# Side-chain changes in a minibinder against a Bacillales glyoxalase-family protein

The target is a glyoxalase/bleomycin resistance protein/dioxygenase from Bacillales: MKVLDTLIRVFVERDALDQTIRFYEDLYQEKCKARVFYEELNLELAMIARTVIIAGDAESRRLYESASATILVDSIQEAAVYLQQHGAVCLTEPKRTPGSWIMLAKHPDGLIAEYVQVVPV

The starting design is a 68-residue minibinder: GLTPRERRRARAERIWARQEPEFADLQRRHRRFQRGSPAAPGEGPLLSRREFLRAIVLRASSLSILFQ

This is the structural model for those sequences.
């Protein structure tokens, strides 16, 4: 199991999204190339480099705010085994999405992270 | 009414259905990048590996609520 990348998660009100994107674009010197509105969730998600921005009102963000990080791994099953053996708690089982496997885990220090394996095709 | 879990599942199924064709498109654009093939007319731009991974990760995060 290898950690391929670690991303921070940032939560803002919807009307702060554009200026937050500009801040991280300037910080990273890189343009935002992934931005999607999910009306089903009333949340807009954007990614710049190693930052995921989740924008929406407090109610809409509530269930997402617990996770501070997203961690990409080459194998989510090996990650789940590793985490369980090293004092972490798998808060969910790995679940399939279109293009990935995802789970939530709580590290021994209390950090909650979203673990993602991108499914190659 | 639906329970909170049932409502979350219903939302997730709608998001999943929306994401399946998006993922297929992202895959095609990344595979063409890997092969050095230009994009066909009417298709989106090629996606580098980094761009592809970011697009997938962002979409996976939209579904993470299902699993709580």

Two binder helices cover the site. Helix 1 meets the target segments F37 to L41 and R96 to G99. Helix 2 crosses a largely nonpolar strand surface, including target L45, M47, V116 and V118, and reaches target L63 and Y64 on a helix.

All structures and binding outcomes are computational predictions, and none is confirmed by measurement. Each candidate is compared with its parent, the best design at that point.

## R18->Q and S62->M

With these changes, the target is predicted to be held far more weakly. In the parent, binder R18 forms salt bridges with target E39 and E40 and a hydrogen bond to the F37 backbone, while binder S62 lies against target Y38. Glutamine removes the charge and methionine adds bulk. The candidate cannot be placed reliably on the target, and either change could be responsible.

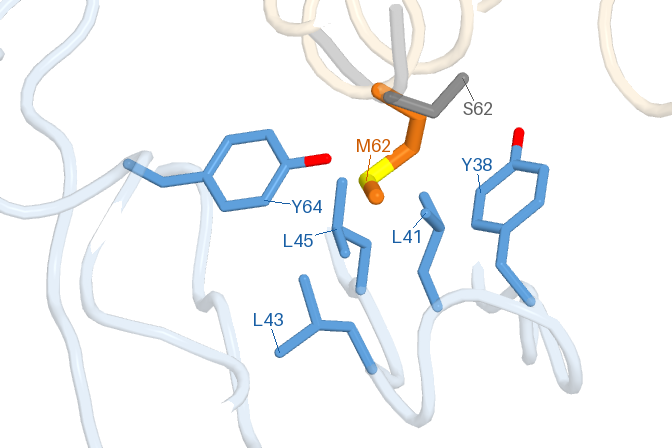
S62->M is shown near target Y38, L41 and Y64, with the old side chain gray, the new one orange and target residues blue. These views use one predicted model apiece and draw its polar contacts as dashes; the text goes by what most predictions agree on, which may be fewer bonds.

## L53->F

On balance, this candidate looks like a wash in the prediction. Binder L53, on helix 2, touches target V118. Phenylalanine keeps that contact and adds target L72, while binder R54 gains a hydrogen bond to the target A49 backbone. The ring seems to fit without clear benefit, so leucine stays.

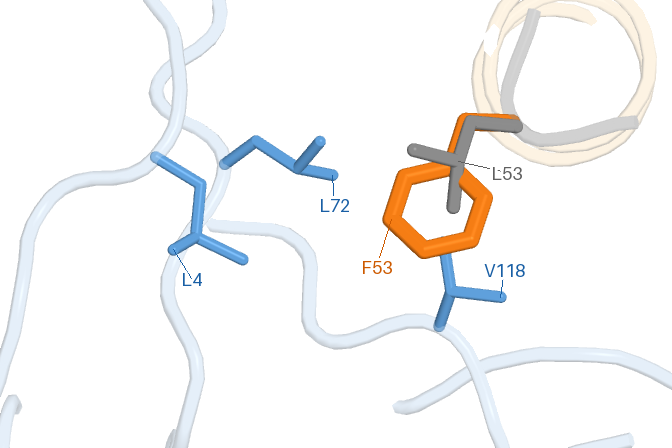
L53->F is shown with target L4, L72 and V118.

## W16->S

With W16->S in place, the modelled binder falls far short of the parent. Binder W16, on helix 1, rests against target R96, T97 and P98. Serine yields no dependable binding arrangement, probably because so small and polar a side chain cannot cover that surface.

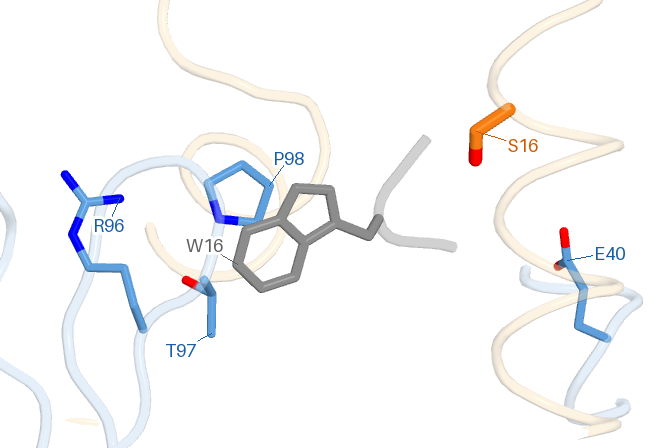
W16->S is overlaid on the parent's pose beside target R96, T97 and P98.

## R18->T and L58->Y

Against the target, this form is predicted to perform far worse than the parent. Threonine cannot reproduce the salt bridges of binder R18, and tyrosine may crowd the site where binder L58 meets target A34, L45, A46 and M47. No reliable complex emerges, and the two effects cannot be separated.

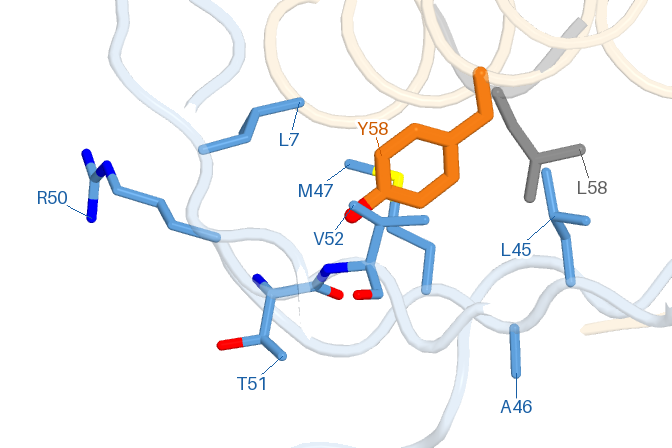
L58->Y is shown among target L7, L45, A46 and M47.

## E20->D and Q68->I

Should this pair be adopted, much weaker binding is expected. Binder E20 lies against target P98, while the terminal binder Q68 touches target L104 and hydrogen-bonds to the target L63 backbone. Aspartate shortens the first side chain, and isoleucine removes the amide of the second. The new contacts are uncertain, and this candidate alone does not show which change matters.

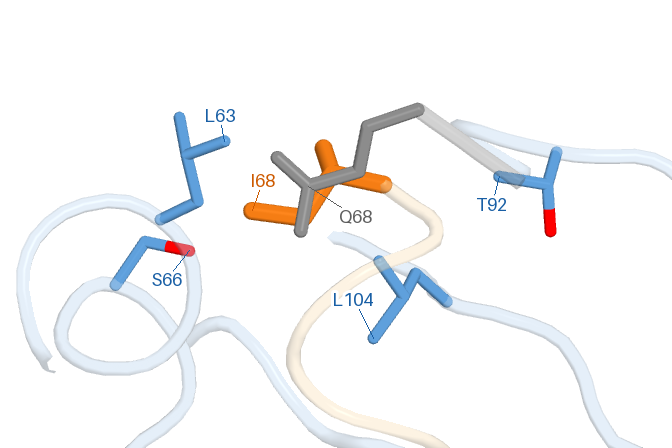
Q68->I is overlaid on the parent's pose near target L63, S66 and L104.

## W16->M and S62->A

Overall, the prediction puts this candidate about level with the parent. Binder M16 keeps target T97 and P98 but gives up R96. Binder A62 retains both the contact with target Y38 and the hydrogen bond to Y64, which uses the binder backbone and needs no serine hydroxyl. Elsewhere, binder L58 gains target R35, and binder Q19 loses its hydrogen bond to target Y38. The parent is retained.

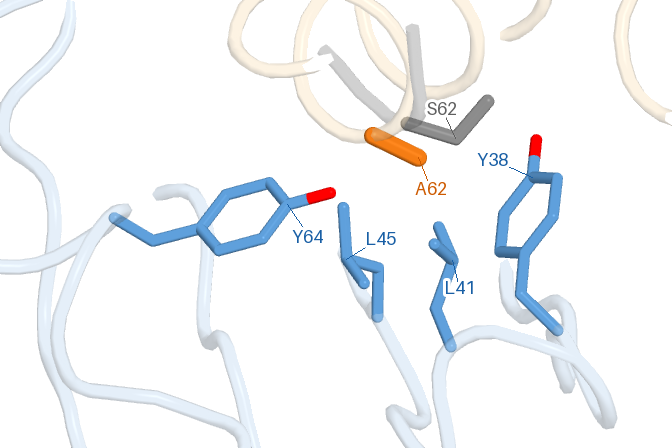
S62->A is shown with target Y38, L41, L45 and Y64.

## L58->G

Carrying L58->G, the binder is predicted to underperform the parent by a wide margin. Glycine removes the side chain that covers target A34, L45, A46 and M47, and no trustworthy placement remains. Lost nonpolar packing is the likely cause, although glycine may also loosen helix 2.

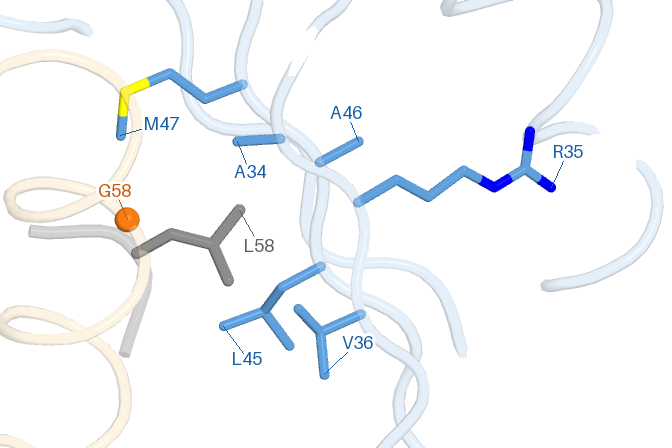
L58->G is overlaid on the parent's pose by target A34, L45, A46 and M47.

## F23->V

The F23->V form performs better than the parent in the prediction and is carried forward. Binder F23, on helix 1, touches target P98 and G99, whereas valine touches only P98. Binder H30 and F52 gain target V121, binder R54 gains a hydrogen bond to the target A49 backbone, and binder F67 loses target T92. The smaller side chain may let the helices settle more favorably around this loop.

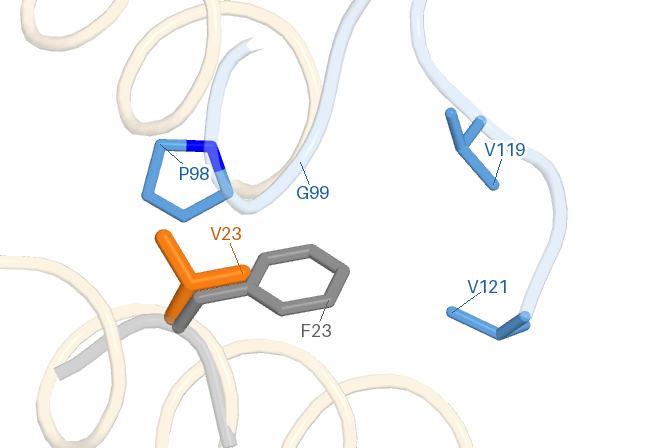
F23->V is shown beside target P98, G99 and V121.

## V57->E

If V57->E is adopted, the target is expected to be held far more weakly. Binder V57, on helix 2, sits against target M47. Glutamate leaves the binding arrangement unresolved, plausibly because burying a charge against this nonpolar surface is costly.

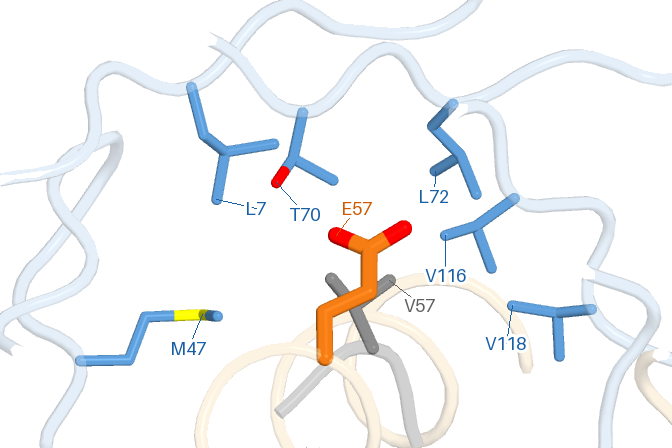
V57->E is overlaid on the parent's pose among target L7, M47, L72 and V116.

## L63->P

In the prediction, this candidate looks like a large step backward. Binder L63 rests on target T97, whereas proline only grazes target Y64. The binder shifts: its W16 loses target R96, its H30 loses target V121, and its R18 loses the hydrogen bond to target F37. Proline lacks a backbone amide hydrogen and may distort helix 2, which could explain such distant losses.

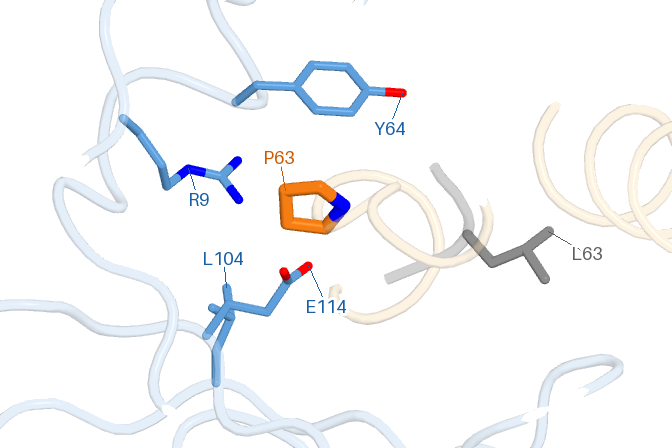
L63->P is shown near target Y64, L104 and E114, with the parent overlaid on the new pose.

## I65->A

With I65->A in place, the binder is predicted to outbind the parent, and the change is kept. Near the end of helix 2, alanine touches target L63 and Y64 just as isoleucine does, and binder Q68 regains contact with target L104. Reduced bulk or alanine's strong preference for helices may account for the gain.

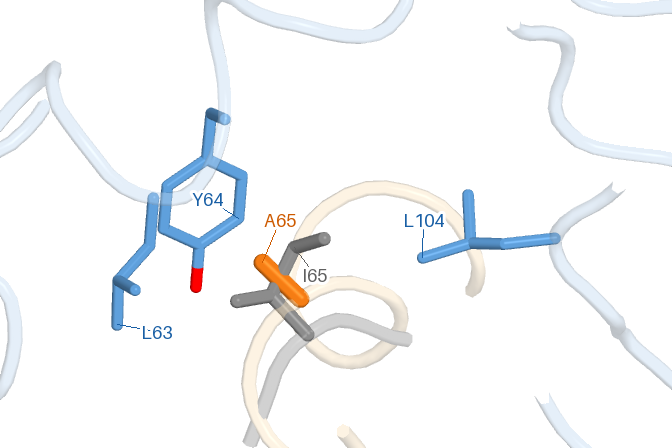
I65->A is shown with target L63, Y64 and L104.

## W16->Y and L53->W

This form is computed to perform far worse against the target. In the parent, binder W16 covers target R96 to P98 and binder L53 meets target V118. The candidate has no reliable placement. Tyrosine may fit the first site poorly, or tryptophan may overfill the second, but neither change is isolated.

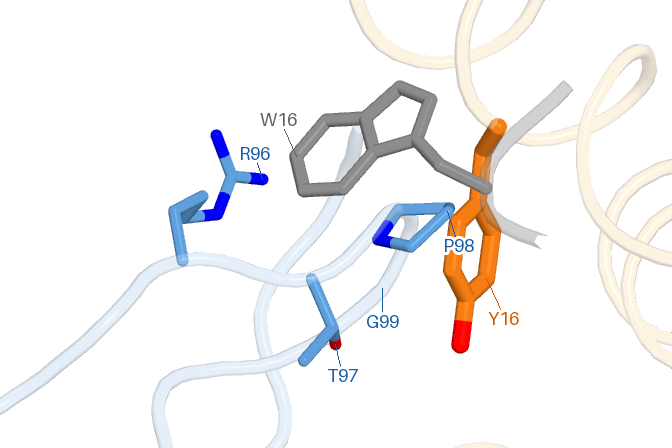
W16->Y is overlaid on the parent's pose beside target R96, T97 and P98.

## A65->W

Adopting A65->W is predicted to weaken the hold on the target. Tryptophan keeps alanine's contacts with target L63 and Y64, adds S66 and L104, and hydrogen-bonds to the target L63 backbone. Binder R11 also gains a hydrogen bond to the target E40 backbone. These additions do not explain the decline, although alanine's advantage over both isoleucine and tryptophan suggests that a small residue suits this position.

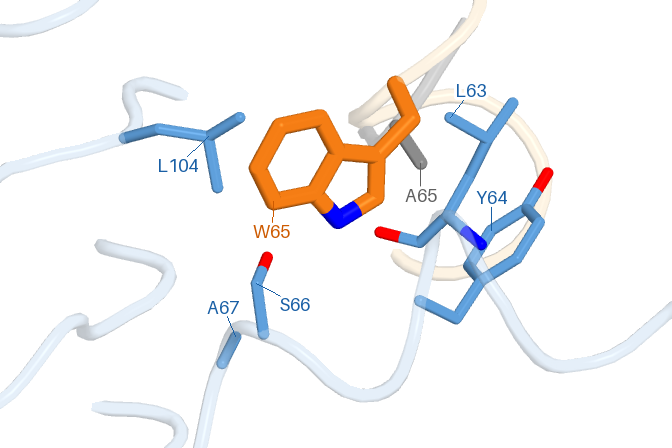
A65->W is shown among target L63, Y64, S66 and L104.

## E20->D

Taken alone, E20->D looks like a major setback in predicted binding. Binder E20 touches target P98, and aspartate gives no dependable complex. Since the charge is unchanged, shorter reach or poorer helix formation is the likelier cause. This change may also have sufficed for the earlier decline alongside Q68->I.

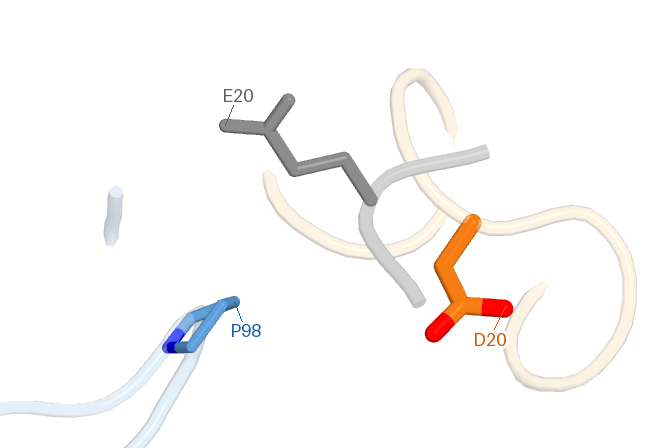
E20->D is shown next to target P98.

## W16->E

With W16->E, the modelled binder trails the parent by a wide margin. Tryptophan covers target R96, T97 and P98, while the glutamate candidate cannot be positioned with confidence. Despite the nearby arginine, this patch seems to call for nonpolar coverage rather than an opposite charge.

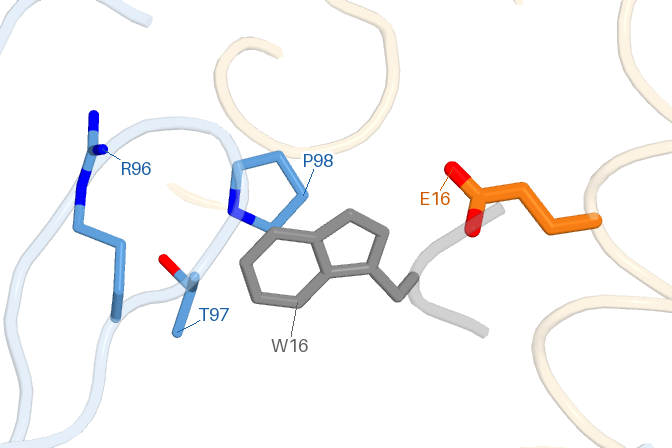
W16->E is overlaid on the parent's pose near target R96, T97 and P98.

## W16->M and V57->I

Against the target, this form is predicted to perform better than the parent, and both changes are kept. Binder M16 retains target T97 and P98 but loses R96. Binder I57 keeps valine's contacts with target M47 and L72 and also reaches L7. Binder R11 and Q68 gain hydrogen bonds to the backbones of target E40 and L63, respectively. Fuller packing by isoleucine is a plausible explanation, but neither change is tested alone.

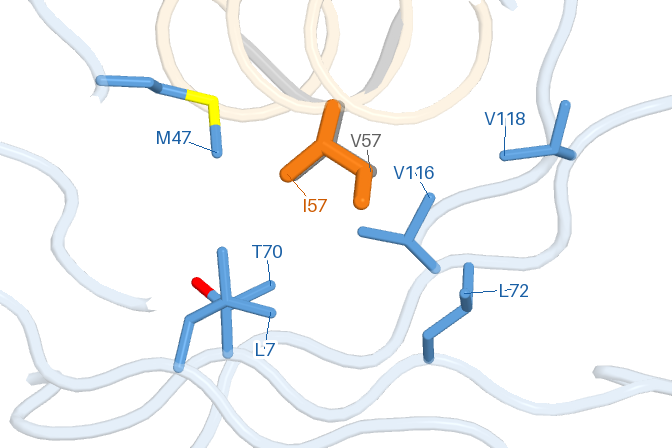
V57->I is shown among target L7, M47 and L72.

## The resulting design and what the target favors

The best design combines W16->M, F23->V, V57->I and I65->A, and is predicted to bind far better than the start: GLTPRERRRARAERIMARQEPEVADLQRRHRRFQRGSPAAPGEGPLLSRREFLRAIILRASSLSALFQ

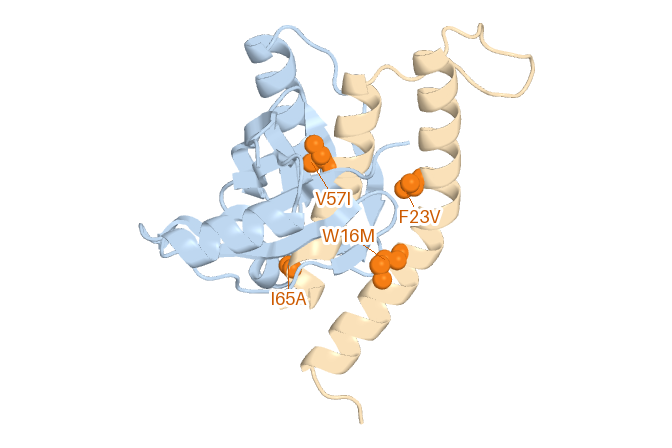
The whole complex is shown with the target pale blue, the binder pale orange and the side chains that differ from the start as orange spheres.

The predictions favor aliphatic side chains at binder positions 57 and 58, over the strands around target M47, with leucine or phenylalanine at 53. Near target P98, they favor methionine or tryptophan at binder position 16, glutamate at 20 and valine over phenylalanine at 23. Alanine is preferred at binder position 65.

Polar contacts surround this core in the confidently modelled complex. Binder R18, R50, E51 and R54 form salt bridges with target E40, E30, K33 and D5, respectively, and binder S61 and S64 hydrogen-bond to target E114. Their individual contributions are untested, although both candidates that replace R18 fare poorly.

The predictions argue against glutamate at binder position 16 or 57, serine at 16, aspartate at 20, glycine at 58, proline at 63 and bulk at 65. They favor side chains matched to each site in size and polarity, as extra contacts alone do not ensure a gain.